Researcher: The target is a lipoprotein, or perhaps one domain of it, and the site is mostly helical, with exposed aromatic rings among polar and acidic groups. How does a nanobody cover the greasy parts while satisfying the polar ones?

The target: MINKTLLAALSVCVISLSGCSSQFEKGMKQGCMNNGGSRSFCSCFYDKMEAHYGEEKLTAIGMMQVKMPEDFEEVSFQSGQQCVHKL

The starting nanobody: QVQLVESGGGLVQAGGSLRLSCAASGNISNKYIMGWYRQTPGSQRELVATITIHSDSDAGNTNYVDSVKGRFTISGDNAKNTVYLQMSSLKPEDTAVYYCNLGMARGGNGLFAFYWGQGTQVTVSS

In silico complex, binder last:
């Protein structure tokens, strides 16, 4: 059994999950900004990645729940290229 | 892990020319985007020009903001990971700090990363 402090922390996160719809989306955008992207660029970049793979598959890729698609680096590059004007 | 060294800024009269250079070094992928952005006080940084660079091919695709088309030319020397911005027919409204940028996809999670130069001042007097 996970200790009660850790379990309580997980329960608070789960309770707020319906109000924060996608923790992965927030994490991906924050990582993008930490890598030098603007808020506008990172929002654009996430939206294009989501449009290509879909929210469910993109999340599974990012959480390492499925094998990395062979086209992932190229799609990432093309998505970033399409958003550089928002940087 | 990636470093950009800029040069070529300065003061020039309207109608004049300047050439900016930006050399990149470090752990750079085979495919990346370099470009120039500019910023005036109180405004957001704006794109000026980009060039896509493939380490194993010739000329990359270029893009320009409309206000500089026909006056500015971005070019690259792929062997040196260096890009140039040739600025001609300069106008006072081109006065800004110009920033070199390098962007590339990196890592297994497909994160996109950017590296910036320190900026170089271009001042166009009328």
């Amino acid at each position: 059994m996970i200790n009660k402090t850790l379990l309580a922390a997980l329960s608070v996160c789960v309770i707020s999950l319906s109000g924060c719809s996608s923790q992965f989306e927030k994490g991906m955008k924050q990582g993008c900004m930490n890598n030098g992207g603007s808020r506008s660029f990172c929002s654009c970049f996430y939206d294009k990645m989501e449009a290509h793979y879909g929210e469910e598959k993109l999340t599974a890729i990012g959480m390492m729940q499925v094998k990395m698609p062979e086209d992932f680096e190229e799609v990432s590059f093309q998505s970033g290229q399409q958003c550089v004007h928002k940087l | 892990q990636v470093q950009l060294v800029e040069s070529g800024g300065g003061l020039v009269q309207a109608g004049g020319s300047l050439r900016l250079s930006c050399a990149a070094s470090g752990n750079i992928s085979n495919k990346y985007i370099m470009g120039w952005y500019r910023q005036t006080p109180g405004s957001q940084r704006e794109l000026v020009a980009t060039i896509t660079i493939h380490s194993d091919s010739d000329a990359g695709n270029t893009n320009y903001v409309d206000s500089v088309k026909g006056r500015f030319t971005i070019s690259g020397d792929n062997a040196k990971n260096t890009v140039y911005l040739q600025m001609s027919s300069l106008k006072p409204e081109d006065t800004a700090v110009y920033y070199c940028n390098l962007g590339m996809a990196r890592g297994g999670n497909g994160l996109f990363a950017f590296y910036w130069g320190q900026g170089t001042q271009v001042t166009v007097s009328s």

Modeller: Every structure and outcome here comes from a structural model, so each is plausible but unverified. Numbering is sequential along each chain, with no antibody scheme. Edited residues are always the binder's, and the residues they touch are the target's.

Researcher: The first candidate has Ile33→Leu in CDR1, with Phe112→Pro and Phe114→Ile in CDR3. Ile33 touches Phe77 and Gln81, Phe112 lies among Phe41, Phe45 and Phe77, and Phe114 meets Phe41, Val84 and Leu87. What happens to engagement?

Modeller: It is predicted to strengthen, and these edits carry forward. Leu33 adds Val84. Pro112 keeps Phe41 and Phe45, meets Cys32 and gains a backbone hydrogen bond to Asn35, while Ile114 retains its own backbone bond to Asn35. Smaller side chains may seat the loop better, though no edit is isolated.

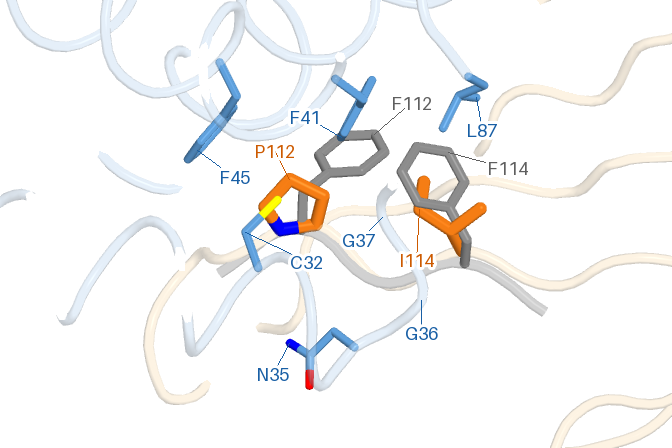
Phe114→Ile and Phe112→Pro near target Asn35, Phe41 and Phe45, with old side chains gray, new ones orange and target residues blue. Dashes in these pictures mark polar contacts in a single prediction; the description keeps to bonds found in a majority of the models.

Researcher: Tyr32 grazes Phe77, and Leu111 rests against Met28 and Gly31. True or false: Tyr32→Asp with Leu111→Phe costs binding.

Modeller: True, the predicted loss is large, with no reliable pose. The ring may be too bulky, or target Glu74 may repel the aspartate.

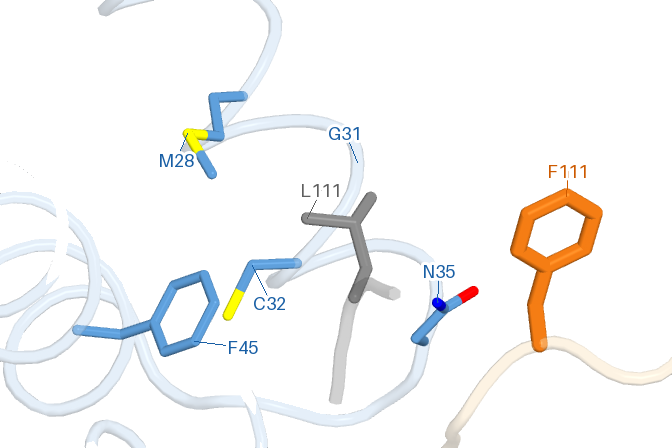
Leu111→Phe overlaid on the earlier pose, near target Met28 and Gly31.

Researcher: Ala105 touches Phe77, and Leu111 sits as before. Do Ala105→Gly and Leu111→Ile improve affinity?

Modeller: No, predicted affinity is far poorer, and the binder cannot be placed confidently. Glycine may loosen the loop, and isoleucine's earlier branch may fit badly.

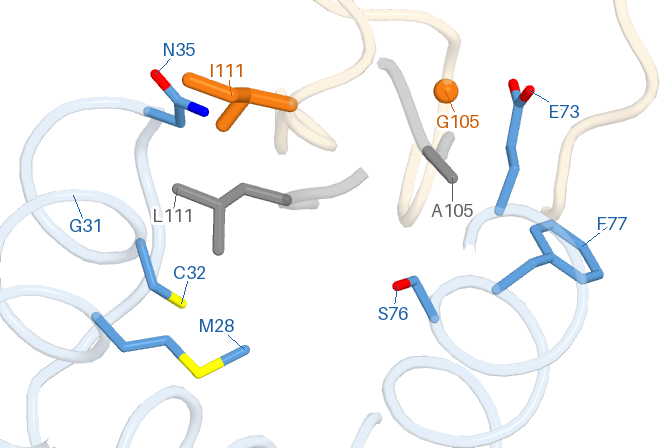
Leu111→Ile and Ala105→Gly on the earlier pose, near target Met28, Gly31 and Phe77.

Researcher: Gly110's backbone bonds to Ser76, Ala113 brushes Asn35, and Ile114 covers Gly36, Phe41 and Leu87. Do Gly110→Gln, Ala113→Glu and Ile114→Thr favour binding?

Modeller: They strongly disfavour it in the model. Gln110 reaches Phe72 without the Ser76 bond, and Glu113 adds nothing. Thr114 keeps the Asn35 bond but loses Phe41 and Leu87, suggesting that patch needs more hydrocarbon.

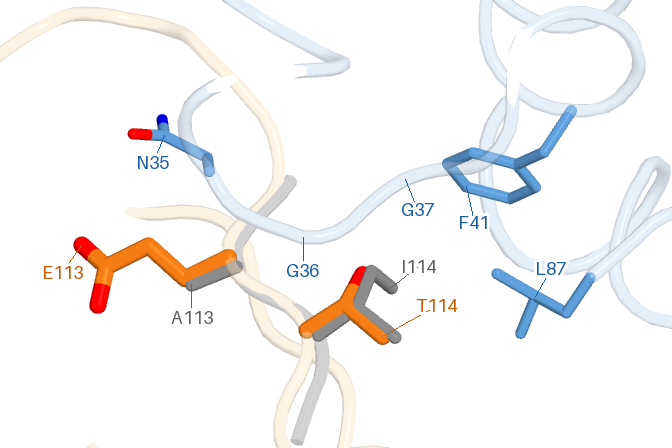
Ile114→Thr and Ala113→Glu near target Asn35, Phe41 and Leu87.

Researcher: Gly108 has no steady contact, and Gly110 has that Ser76 bond. Do Gly108→Val and Gly110→Tyr make a better or worse binder?

Modeller: A better one, as predicted, and it becomes the best design so far. Tyr110 keeps the bond and spreads over Met68, Phe72 and Glu73, while Val108 skims Met68. The ring probably buries surface that glycine left exposed.

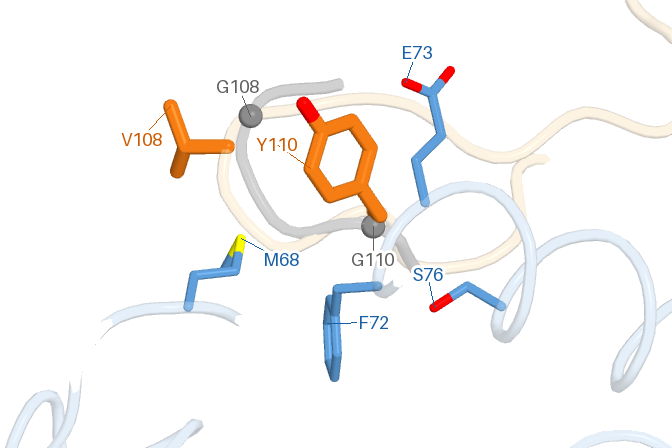
Gly110→Tyr and Gly108→Val near target Met68, Phe72 and Glu73.

Researcher: In CDR3, Gly103 grazes Phe77 and Gly107 makes no lasting contact. Is Gly103→Leu with Gly107→Pro worth pursuing?

Modeller: Not for binding, which is computed as about equal, so neither is kept. Leu103 meets Gly80 and Pro107 stays free. Binder Leu111 trades Gly31 for Phe45, and Pro112 loses Cys32, so gains and losses may cancel.

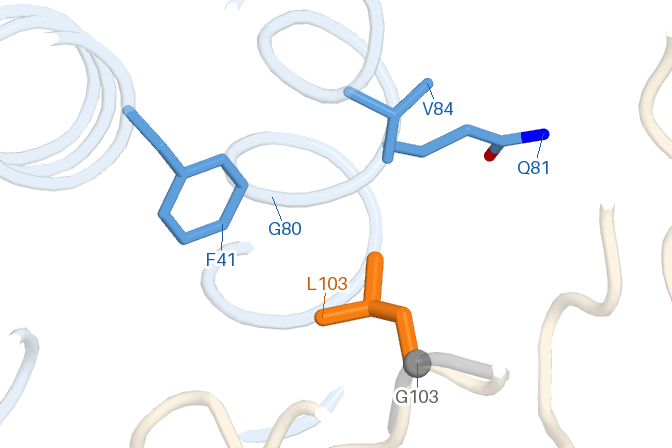
Gly103→Leu near target Gly80 and Gln81.

Researcher: Thr50 in CDR2 brushes Val84, and Tyr110 covers Met68, Phe72 and Glu73. What follows from Thr50→Ser and Tyr110→Thr?

Modeller: Probably much weaker engagement, with no dependable pose. Losing the ring's broad surface is a plausible cause, though the serine may contribute.

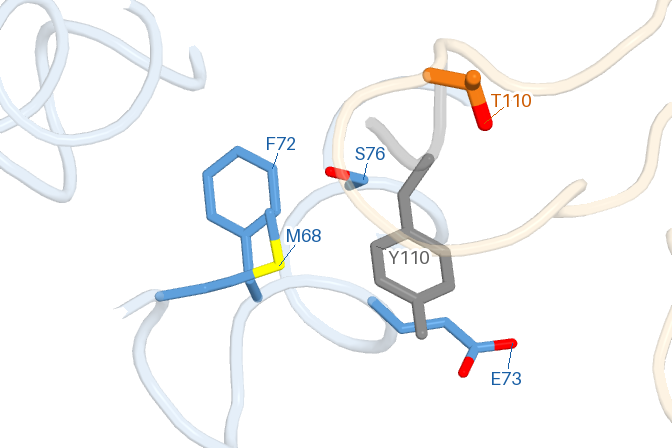
Tyr110→Thr on the earlier pose, near target Met68, Phe72 and Glu73.

Researcher: Leu33 touches Phe77, Gln81 and Val84, Pro112 meets Phe41 and Phe45, and Tyr110 sits as before. True or false: Leu33→Gly, Tyr110→Phe and Pro112→Gly cost binding.

Modeller: True, predicted binding falls sharply and the pose is uncertain. The glycines remove nonpolar surface and add flexibility, so this says little about tyrosine's hydroxyl.

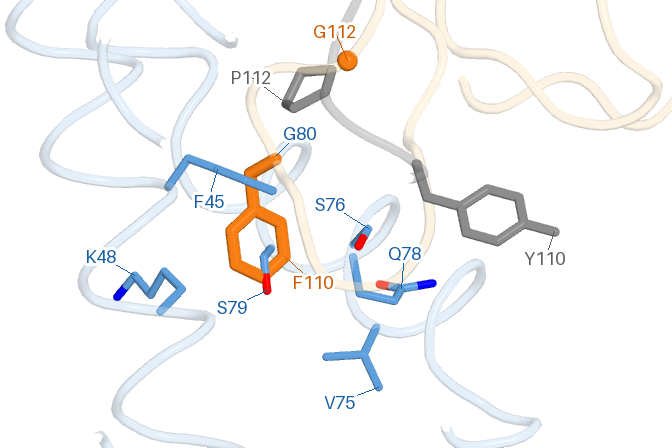
Tyr110→Phe and Pro112→Gly on the earlier pose, near target Phe45, Val75 and Ser76.

Researcher: Lys31 forms a salt bridge with Glu74, Tyr32 grazes Phe77, and Leu111 contacts Met28 and Gly31. Do Lys31→Arg, Tyr32→Asn and Leu111→Asn improve affinity?

Modeller: No, modelled affinity is far poorer. Arg31 preserves the bridge and Asn32 still grazes Phe77, but Asn111 makes only glancing contacts. An amide probably suits that nonpolar spot poorly.

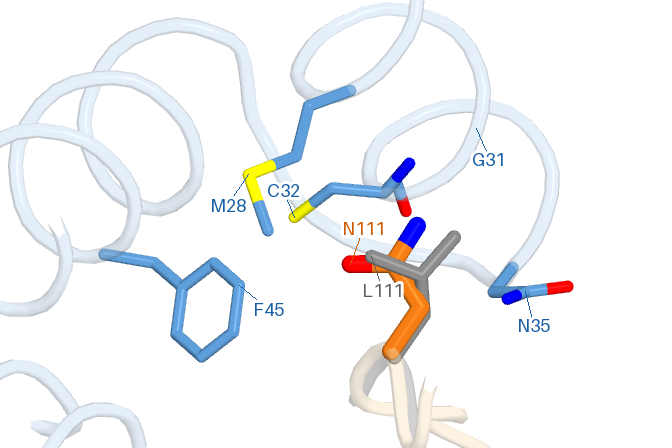
Leu111→Asn near target Met28, Gly31 and Phe45.

Researcher: Thr52 in CDR2 touches Phe77 and hydrogen-bonds to Gln81. Asn109 brushes Phe72, and Ala113 brushes Asn35. Do Thr52→Ser, Asn109→Gly and Ala113→Phe favour binding?

Modeller: They heavily disfavour predicted binding, leaving no trustworthy pose. Serine lacks threonine's methyl and phenylalanine might crowd the loop, but the cause is unresolved.

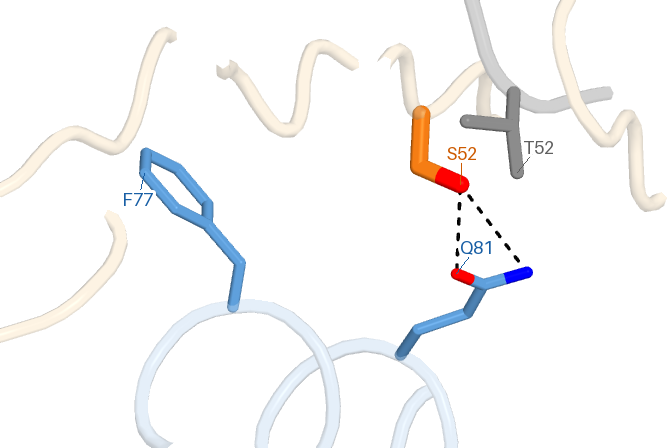
Thr52→Ser near target Phe77 and Gln81.

Researcher: Leu33 lies against Phe77 and Val84, and Tyr110 against Met68, Phe72 and Glu73. Better or worse with Leu33→Glu and Tyr110→Arg?

Modeller: Much worse in the prediction, with no clear placement. Both put charge against largely nonpolar surface, where shedding water is probably costly.

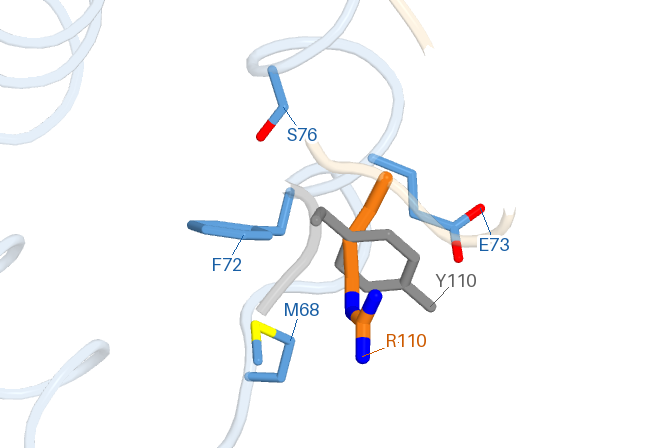
Tyr110→Arg near target Met68, Phe72 and Glu73.

Researcher: Asn101 in CDR3 grazes Leu87, and Ile114 covers Phe41 and Leu87. Is Asn101→Ser with Ile114→Thr worth pursuing?

Modeller: No, it is expected to bind far worse, and no pose is convincing. Both candidates with Thr114 fare badly, consistent with a hydrophobic requirement, though neither isolates it.

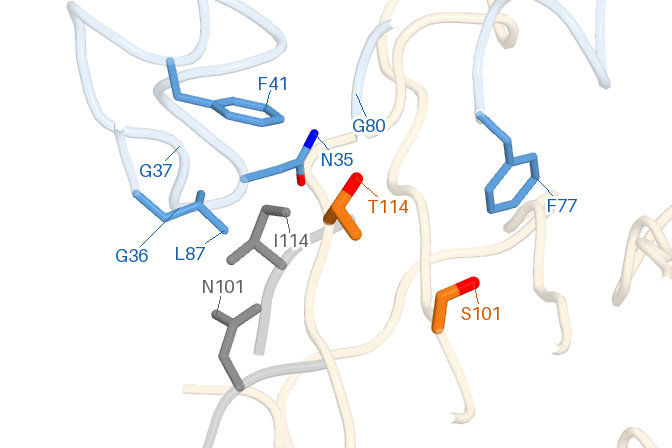
Ile114→Thr and Asn101→Ser near target Phe41, Phe77 and Leu87.

Researcher: Tyr32 and Gly103 skim Phe77, and Ala105 rests on it. What do Tyr32→Arg, Gly103→Met and Ala105→Leu do to engagement?

Modeller: They probably strengthen it, giving a new best design so far. Met103 covers Phe77 and Gly80, Leu105 spans Glu73, Ser76 and Phe77, and Arg32 only skims Phe77. Binder Ala113 settles against Asn35, while Leu33 loses Phe77 and Pro112 loses Cys32. The longer nonpolar side chains likely fill space along the helix.

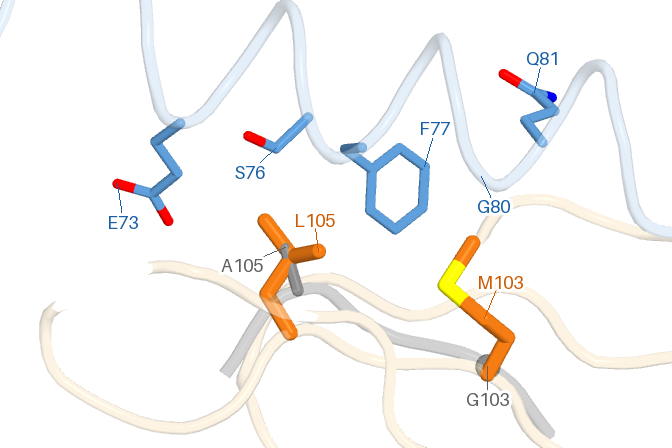
Ala105→Leu and Gly103→Met near target Glu73, Phe77 and Gly80.

Researcher: Leu33 now touches Gln81 and Val84, Leu105 lies along that helix, and Ile114 bonds to Asn35. True or false: Leu33→Arg, Leu105→Ile and Ile114→Trp cost binding.

Modeller: True, predicted binding drops, and the pose changes. Arg33 forms salt bridges with Glu73 and Glu74, Ile105 meets Phe72 and Glu73, and Trp114 leaves Asn35 for Phe41, Phe45 and Phe77. The new contacts apparently fail to repay those lost.

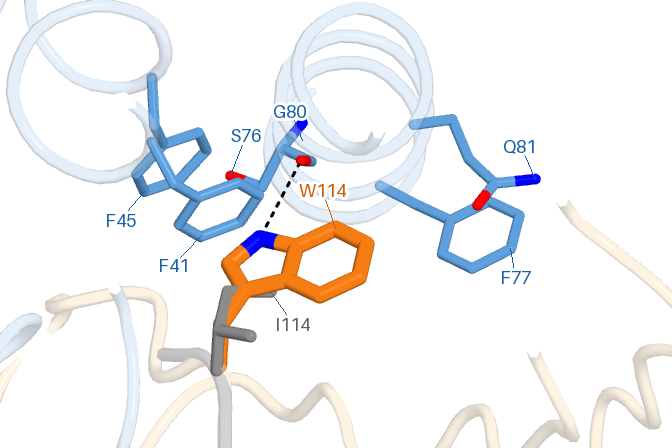
Ile114→Trp near target Phe41, Phe45 and Phe77, with the old binder laid onto the new pose.

Researcher: Asn101 still grazes Leu87, and Tyr110 still covers Met68, Phe72 and Glu73. Do Asn101→His and Tyr110→Lys improve affinity?

Modeller: No, computed affinity is poorer. His101 brushes Val84 and Leu87. Lys110 meets Phe72 and Glu73 and bonds to Ser76 through its backbone, but loses Met68. A narrow chain may cover the patch less well than a ring.

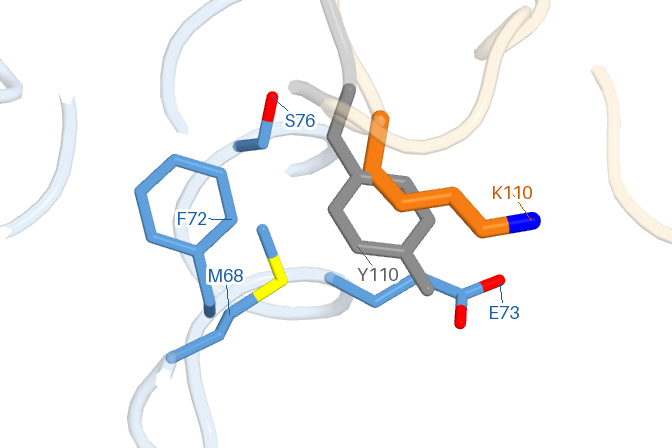
Tyr110→Lys near target Met68, Phe72 and Glu73.

Researcher: Lys31 pairs with Glu74, Tyr110 is unchanged, and Pro112 bonds to Asn35 beside Phe41 and Phe45. Do Lys31→Gly, Tyr110→Thr and Pro112→Asn favour binding?

Modeller: They strongly disfavour modelled binding. The pose shifts, all three make only faint contacts, and binder Thr52 loses Phe77 and Gln81. Removing several anchors together probably lets the binder slide.

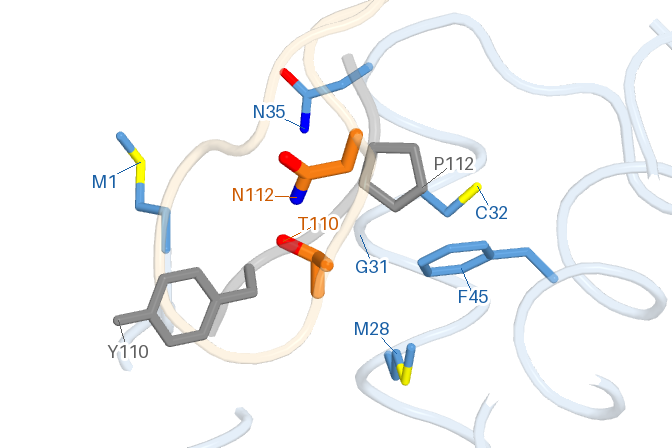
Tyr110→Thr and Pro112→Asn near target Cys32, Asn35 and Phe45, with the old binder laid onto the new pose.

Researcher: Asn30 in CDR1 and Asp58 in CDR2 have no steady contacts, and Arg106 in CDR3 grazes Asn35. Better or worse with Asn30→Lys, Asp58→Asn and Arg106→Ile?

Modeller: Neither; predicted binding is comparable, so they are not kept. Lys30 and Asn58 remain free, and Ile106 takes up Asn35 as binder Ala113 loses it, perhaps an even exchange.

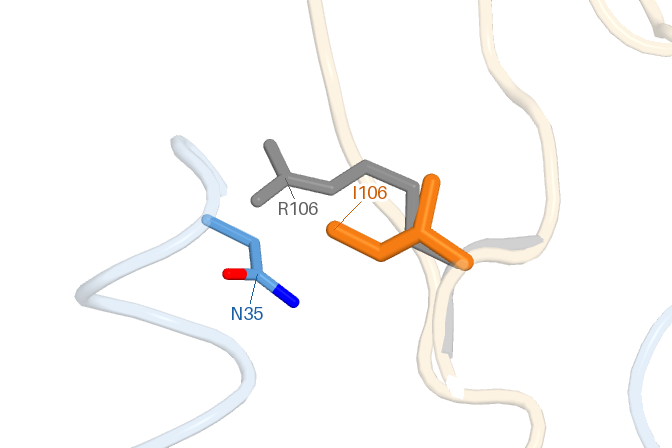
Arg106→Ile beside target Asn35.

Researcher: Leu33 touches Gln81 and Val84, Tyr110 covers its patch, and Ile114 meets Phe41 and Leu87. Are Leu33→Phe, Tyr110→Ile and Ile114→Trp worth pursuing?

Modeller: No, predicted binding is far worse. Ile110 keeps tyrosine's partners, but Phe33 loses Gln81 and Trp114 loses Leu87 while gaining Gly37 and Val84. Binder Thr52 loses its Gln81 bond and Met103 loses Phe77. The bulky rings may displace their neighbours, though contacts alone hardly explain so large a drop.

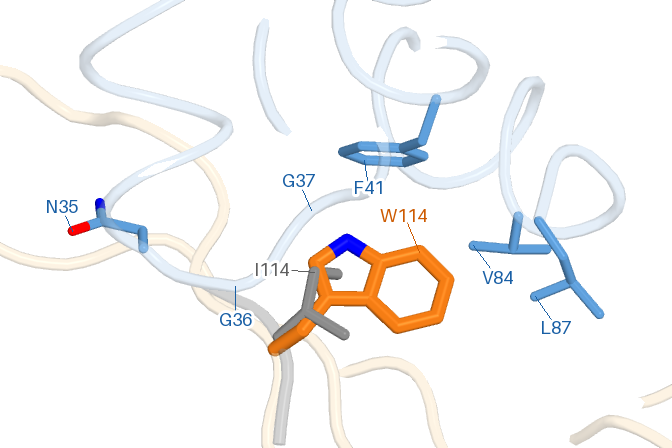
Ile114→Trp near target Asn35, Phe41 and Val84.

Researcher: Which design is best overall?

Modeller: The one combining Tyr32→Arg, Ile33→Leu, Gly103→Met, Ala105→Leu, Gly108→Val, Gly110→Tyr, Phe112→Pro and Phe114→Ile. It is predicted to bind far better than the start, with a confidently modelled interface.

Its sequence: QVQLVESGGGLVQAGGSLRLSCAASGNISNKRLMGWYRQTPGSQRELVATITIHSDSDAGNTNYVDSVKGRFTISGDNAKNTVYLQMSSLKPEDTAVYYCNLMMLRGVNYLPAIYWGQGTQVTVSS

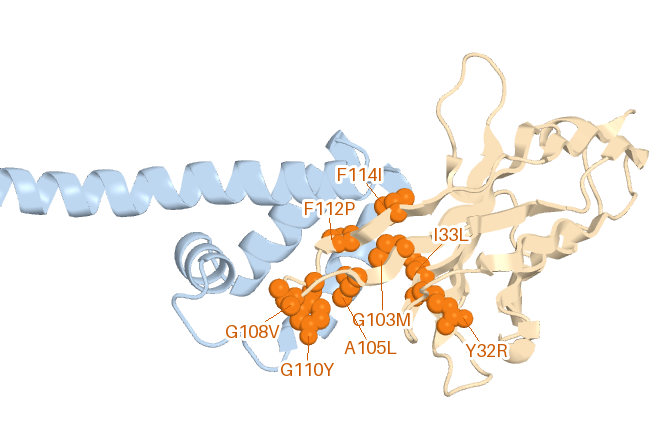
The final complex, with the target pale blue, the binder pale orange and side chains differing from the start as orange spheres.

Researcher: What does this target want from a binder?

Modeller: The predictions favour a closely fitted, mostly nonpolar CDR3: Met103 and Leu105 around target Phe77, Tyr110 over Met68 and Phe72, Leu111 against Met28, and compact Pro112 and Ile114 by Phe41, both bonding to Asn35 through their backbones. Elsewhere on the binder, they favour Leu33 against Val84, a positive residue at 31 for Glu74, and Thr52 bonding to Gln81. Framework Tyr37, Leu47 and Trp116 hold the target's C-terminal end.

They disfavour charge or glycine at binder position 33, small or charged residues replacing Tyr110, substitutes for Leu111, flexible or polar replacements for Pro112, and threonine or tryptophan at 114. Because the edits come in groups, each preference remains an inference.